User: The target is a head-tail connector protein from Staphylococcus, possibly just one domain of it, and the binder is an 86-residue minibinder.

Target sequence: MLTLELEDVKDRLRIDHDFDDDEIEGLIIASEQQVQGAVSGYGKADAFYEENMLYRLAVINQVGHHYENRSSSSQFAKHDVPHSSLALIQSLRGAYAVWKLDASNTE

Starting binder: SPPELTEEEVKELAREFLEKHGFELDESDYDAGVDFLYENGWEDWSDDEVLAHMLVYLIQRLMELGKKDEISEDMLDELFEIIQRA

The two are predicted to dock like this:
């Protein structure tokens, strides 16, 4: 299963140095908030995200996007969501709607 | 640029990817994937983006079928590389 540990994120993004570790940690936090905001908003969805491999890929893809654009002065690069992140987010939204209905029914 | 992949081509590529990793889905699942693509922006995507959206949809379908523990790290690595090309 994918994890969001710093070294696992770096490994999937093929980052083989430690110079940017503090920034990457910050990007992980921001990217989790970005993806979760787009999928579930502020609803309590921790269980949906736990062990969800597509969620973890979405976060890692978002981290990679921000990291590749971290030295760019372009405002558009910092606000962009790559189209592949949209693929993951749209699929997660559909799954979350089903999960939320099922979770409601089992309480 | 608009995609050049047809419906049949995207389904064939997706089937090859899933079968390579040991998964068989019903034709109706591939058809639903195509419907999802049309509902969500197919005509605005490159071929790589179309394929990425289709594969993500079908991986989610595998998870819904209870097969998430059968999805290997190798499969996820290949998926991620396709995602990054888009």

Where is the site?

Model: It is mostly helical, taking in the target's R12 to R14, a stretch from E50 to N61, and another from H83 to A95. The binder meets it chiefly with helices 3 and 4. All structures and outcomes here are computed, and no change in binding has been checked by experiment.

User: Each step is compared with the running best, initially the starting binder. What does F80Y in helix 4 do?

Model: Computed binding goes down. The binder's F80 rests against the target's R12, L13, L57, I60 and N61, and tyrosine touches the same residues. The contacts therefore do not explain the loss, though the added hydroxyl may be awkward in a partly greasy pocket. F80 stays.

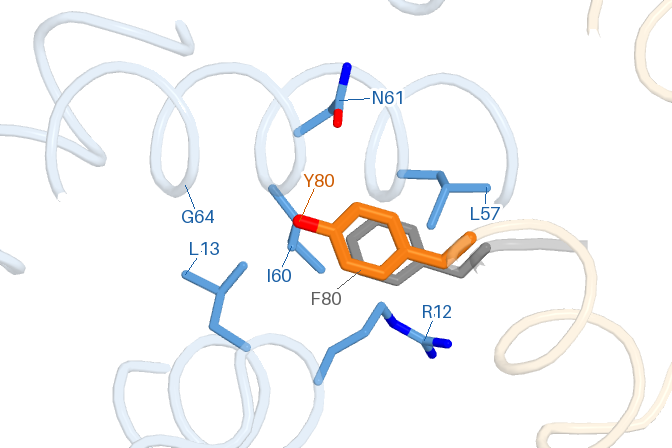
F80Y among target R12, L13, L57, I60, N61 and G64, with the old side chain gray, the new one orange and target residues blue. In every panel, a dashed line is a polar contact in that particular model; the discussion ignores those that don't recur across predictions.

User: What about Q60I+I71F, in helix 3 and the loop after it?

Model: Predicted affinity decreases sharply. Originally the binder's Q60 touches target L54 and A95, and its I71 touches target M53. The variant cannot be placed reliably on the target, so there are no new contacts to read. Either branching at 60 or bulk at 71 could be responsible, and both are dropped.

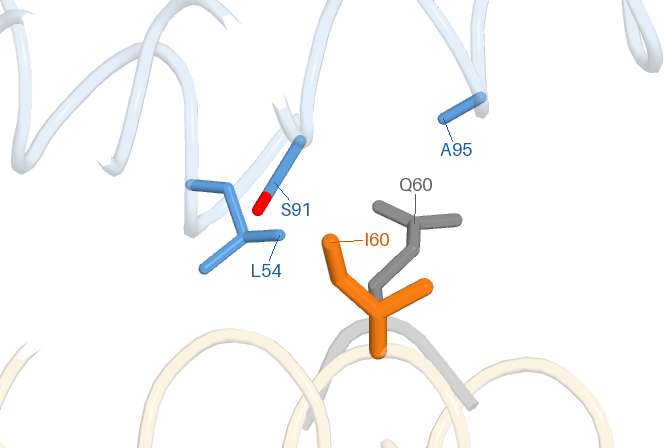
Q60I beside target L54, S91 and A95.

User: And E49D+L76V, which shortens side chains in helices 3 and 4?

Model: The pair is predicted to be neutral. Binder D49 still touches target H83 but lacks glutamate's hydrogen bond to it. V76 keeps leucine's contact with target M53 and adds R12 and L57, while binder M63 loses touch with M53. These shifts may cancel or simply matter little. The running best is unchanged.

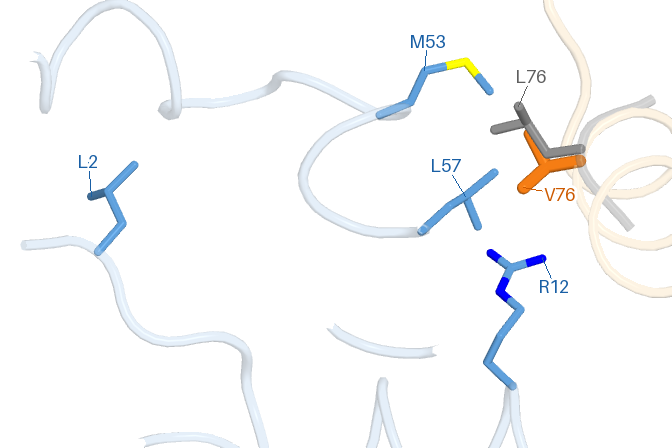
L76V with target L2, R12, M53 and L57.

User: How does H53W in helix 3 fare?

Model: It is predicted to stabilize the complex greatly, and becomes the running best. Histidine touches only target A87, whereas tryptophan spreads across H83, L86, A87 and Q90 and hydrogen-bonds to H83. Nearby, binder N40 gains a hydrogen bond to target Q90 and binder W45 gains one to H83, while binder E49 loses its own. The broad indole probably covers surface that histidine leaves bare.

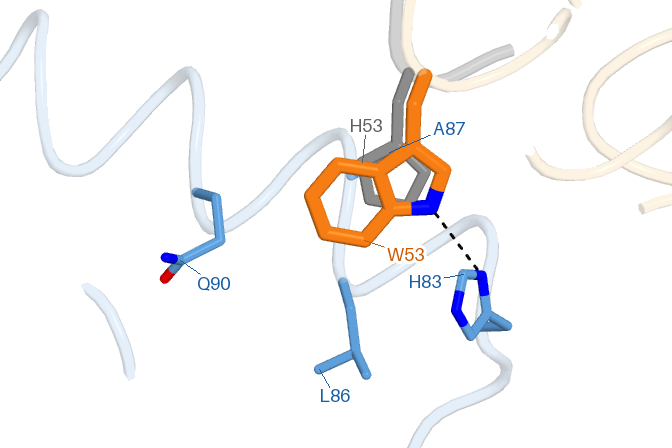
H53W against target H83, L86, A87 and Q90.

User: With W53 in place, what does E81D in helix 4 do?

Model: Computed binding hardly moves. The binder's E81 pairs with target R14 in the starting design but has no lasting contact in the running best. Aspartate restores that salt bridge, perhaps to little effect because water competes for exposed charges. The replacement is not kept at this step.

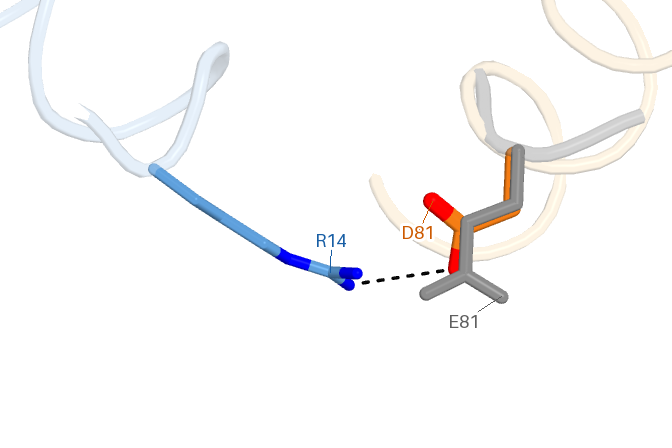
E81D near target R14.

User: What happens when it is combined with a helix 3 replacement, as M63Q+E81D?

Model: Predicted affinity increases, and both replacements enter the running best. Methionine lies against target N52, M53 and L54. Glutamine gives up L54 but hydrogen-bonds to N52 and the backbone of M53, while D81 again pairs with R14. Since E81D alone is neutral, M63Q is the likely source of the gain, its amide satisfying polar groups that methionine merely covers.

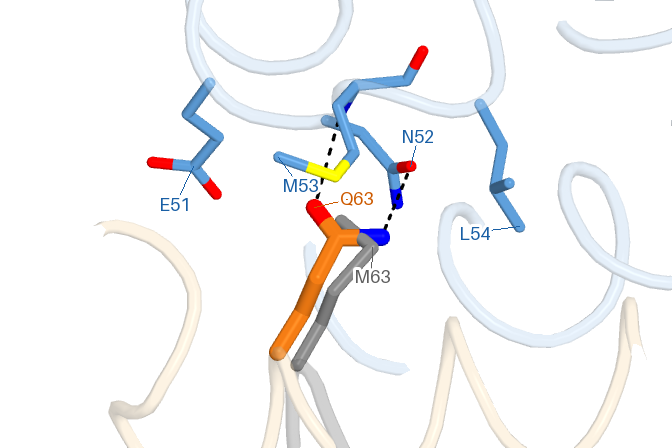
M63Q beside target E51, N52, M53 and L54.

User: What comes of W53Y+F80L?

Model: It underperforms in silico by a wide margin. Binder Y53 hydrogen-bonds to the backbone of target H83 and A87 but lacks tryptophan's contact with Q90, and binder N40 loses its bond to Q90. L80 retains only target R12 and I60 from phenylalanine's pocket. Both patches thin out, so this step cannot apportion the loss, and neither replacement is kept.

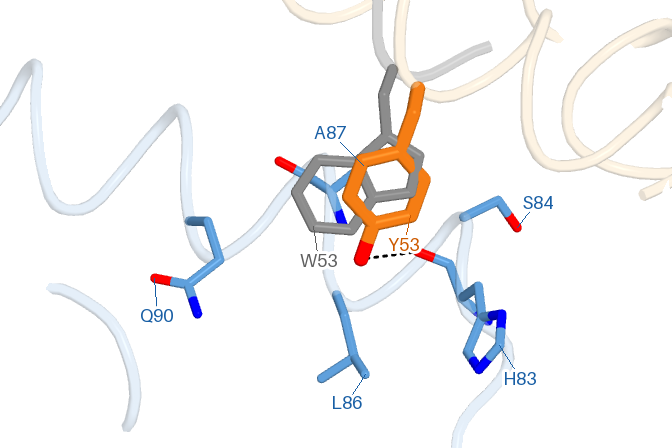
W53Y with target H83, S84, L86, A87 and Q90.

User: And F80L by itself?

Model: Computed binding again goes down steeply. Leucine here touches target R12 and N61, leaving L13, L57 and I60 behind. Binder Q60 also loses a hydrogen bond it has been making to target N52, and a new salt bridge from binder K68 to target E51 does not compensate. Leucine is hydrophobic but apparently cannot stand in for the flat ring, so F80 remains.

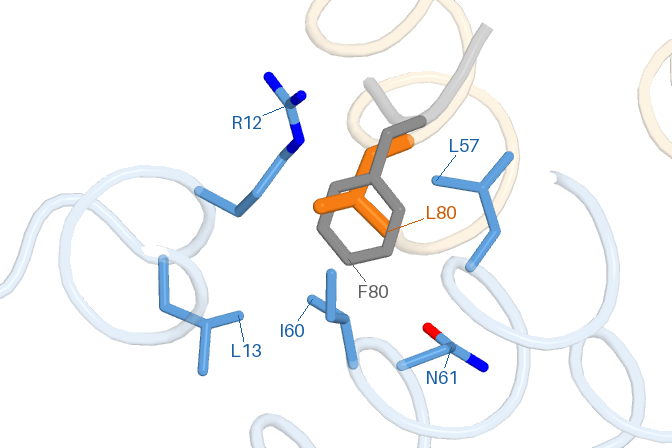
F80L among target R12, L13, L57, I60 and N61.

User: How about E73Y in helix 4?

Model: The replacement is predicted to be deleterious and is set aside. The binder's E73 forms a salt bridge with target R12. Tyrosine still leans on that arginine but has no negative charge to offer, which suggests that this charge pair contributes.

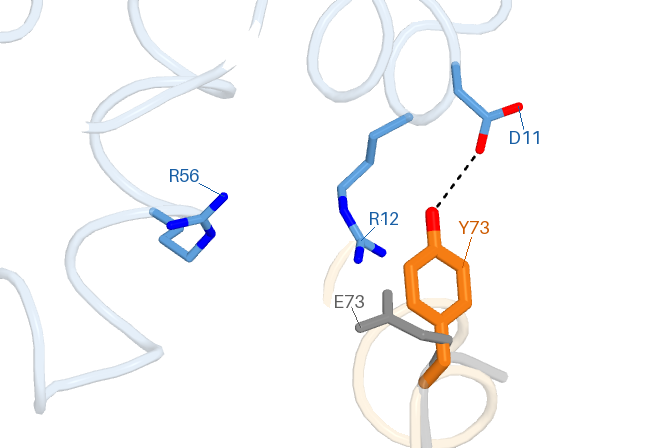
E73Y near target D11, R12 and R56.

User: What does L79K, in the same helix, do?

Model: It is predicted to destabilize the complex severely. The binder's L79 sits against target L57, and with lysine no dependable binding arrangement emerges. A plausible reason is the cost of pushing a charge into a leucine-to-leucine contact. L79 stays.

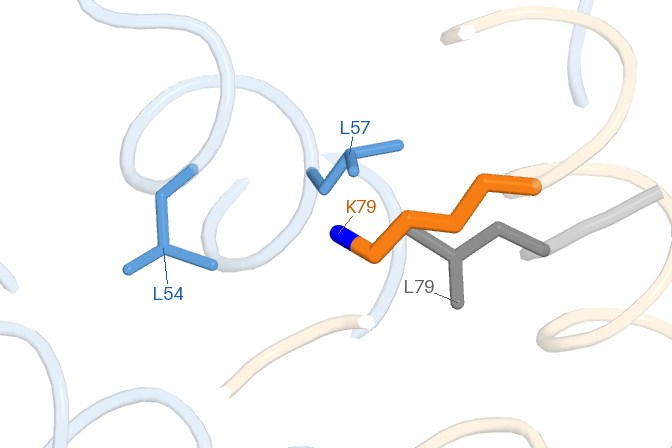
L79K beside target L54 and L57.

User: What is the result of F80M?

Model: Predicted affinity decreases, and the running best stands. Methionine reaches target L57 and N61 but misses R12, L13 and I60, which phenylalanine also covers. A slender, flexible chain seems unable to span the pocket as the ring does.

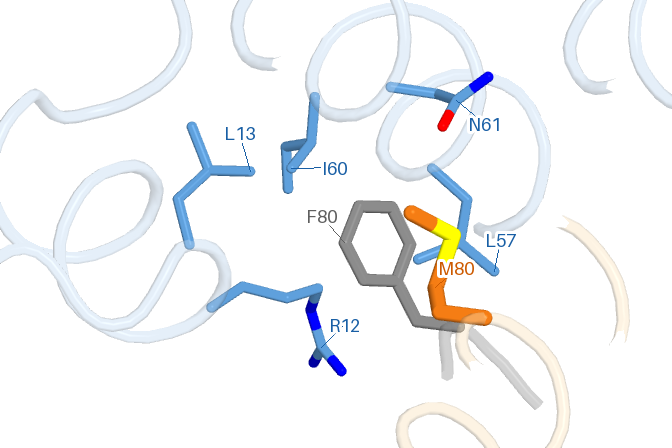
F80M among target R12, L13, L57, I60 and N61.

User: And methionine in helix 3, with W53M?

Model: That underperforms in silico, so W53 is retained. The new methionine touches only target A87, giving up tryptophan's contacts with H83, L86 and Q90. Binder W45 loses its hydrogen bond to H83 as binder E49 regains one. The pattern resembles that of the original histidine, supporting the idea that this patch rewards broad coverage.

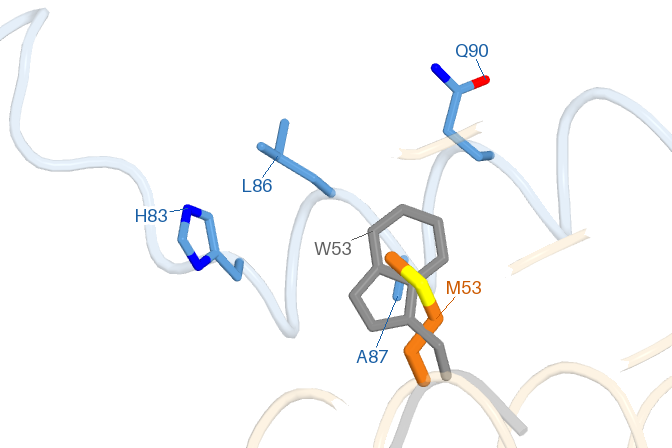
W53M against target H83, L86, A87 and Q90.

User: What follows from F80D?

Model: Computed binding goes down, and the aspartate is discarded. It touches target L57 and hydrogen-bonds to N61 but abandons R12, L13 and I60. The binder's W53 also loses its bond to target H83, and its D81 the bridge to R14. Poor filling of the pocket is a likely cause, although it does not explain why leucine fares worse than a charged residue here.

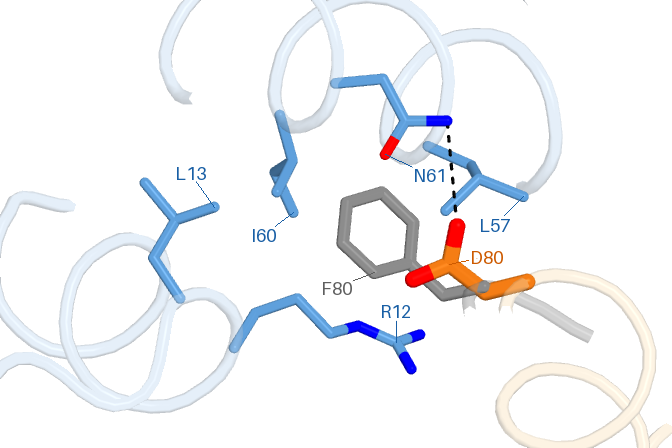
F80D among target R12, L13, L57, I60 and N61.

User: How does Q60L in helix 3 compare?

Model: It is predicted to be strongly deleterious. In the running best, binder Q60 hydrogen-bonds to target N52 and touches A95. Leucine instead meets L54 and S91, and binder Q63 loses its hold on N52 as well. The glutamines seem to work together around that asparagine, in a way a nonpolar side chain cannot support. Q60 is kept.

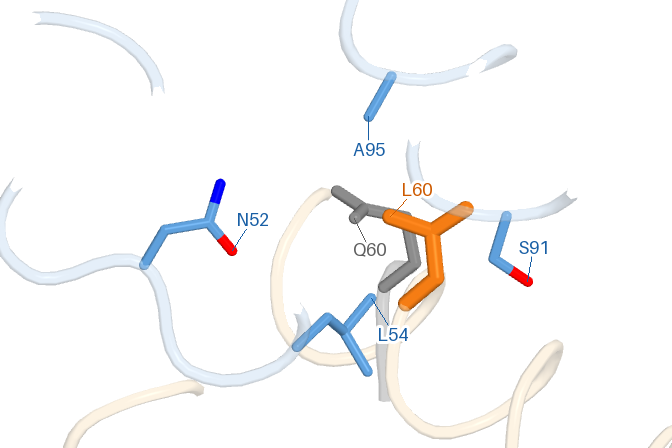
Q60L with target N52, L54, S91 and A95.

User: What about D81A?

Model: Predicted affinity is essentially unchanged. Alanine removes the salt bridge to target R14 and makes no lasting contact of its own. Together with the neutral E81D step, this suggests the bridge is dispensable. The running best keeps D81.

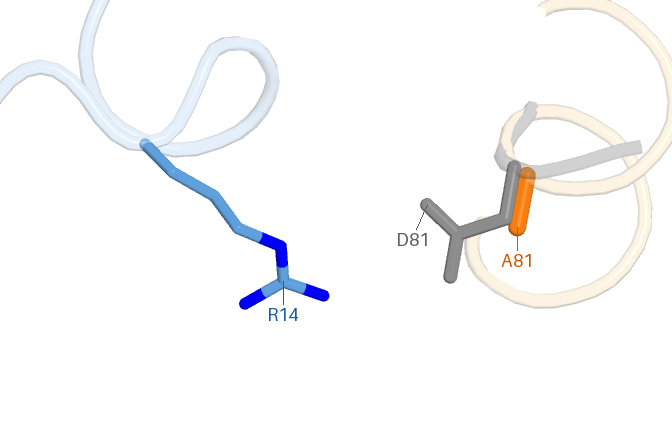
D81A near target R14.

User: What does A14G+W53Y do?

Model: The pair is predicted to destabilize the complex and is not adopted. Binder position 14, in helix 1, has no sustained target contact as either residue. Y53 touches target L86 and A87 and bonds to the A87 backbone, but lacks tryptophan's contacts with H83 and Q90. That could account for the loss, though glycine may also loosen the binder's helix.

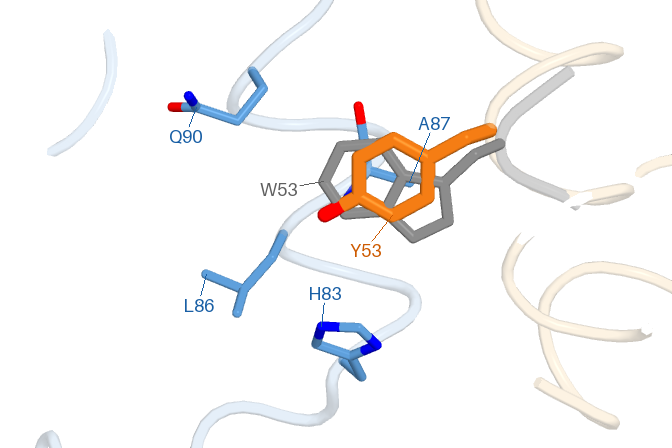
W53Y against target H83, L86, A87 and Q90.

User: And W53Y+I83V, with the latter in helix 4?

Model: Computed binding goes down a long way, so neither is carried forward. Binder Y53 bonds to the backbone of target H83 and A87 but again misses Q90. Binder V83 keeps isoleucine's backbone hydrogen bond to target S84, yet trades the close fit against S84 and L88 for a contact with N61. Every variant containing W53Y loses ground, but none isolates it.

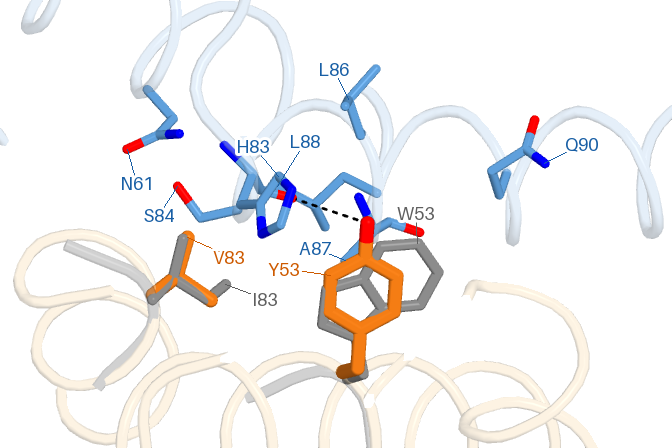
W53Y+I83V with target N61, H83, S84, L86, A87, L88 and Q90.

User: Which design is best overall?

Model: The one carrying H53W+M63Q+E81D. It far outperforms the starting binder in silico, and its interface is predicted with confidence.

Final binder: SPPELTEEEVKELAREFLEKHGFELDESDYDAGVDFLYENGWEDWSDDEVLAWMLVYLIQRLQELGKKDEISEDMLDELFDIIQRA

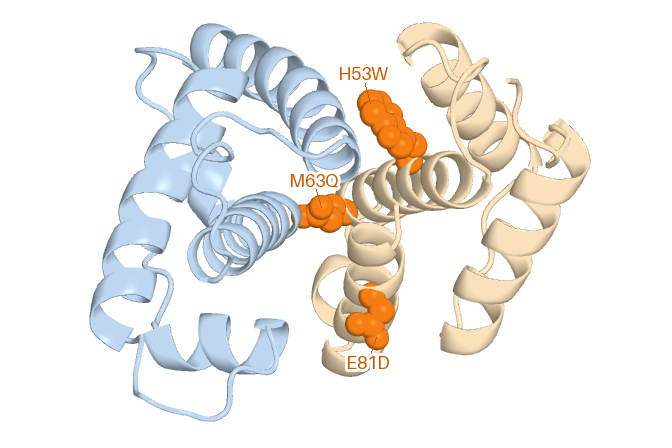
The whole final complex, with the target pale blue, the binder pale orange and side chains that differ from the start as orange spheres.

User: So what does this target want from a binder?

Model: The predictions favor large aromatic side chains at two places. Tryptophan at binder position 53 covers target H83, L86, A87 and Q90, helped by hydrogen bonds from binder N40 and W45. Phenylalanine at 80 fills the pocket of target R12, L13, L57, I60 and N61, where tyrosine, leucine, methionine and aspartate all lower computed binding.

Around target N52, the predictions favor hydrogen-bonding glutamines at binder positions 60 and 63. They also favor leucine at 79 against target L57 and an acidic residue at 73 facing target R12. Position 81 is tolerant, and shortening 49 and 76 together makes little difference.

The changes to avoid are smaller side chains at 53, any departure from phenylalanine at 80, a nonpolar residue at 60, a positive charge at 79 and loss of the charge at 73. Binder I71 and I83 are best left alone too, though that evidence comes only from paired replacements.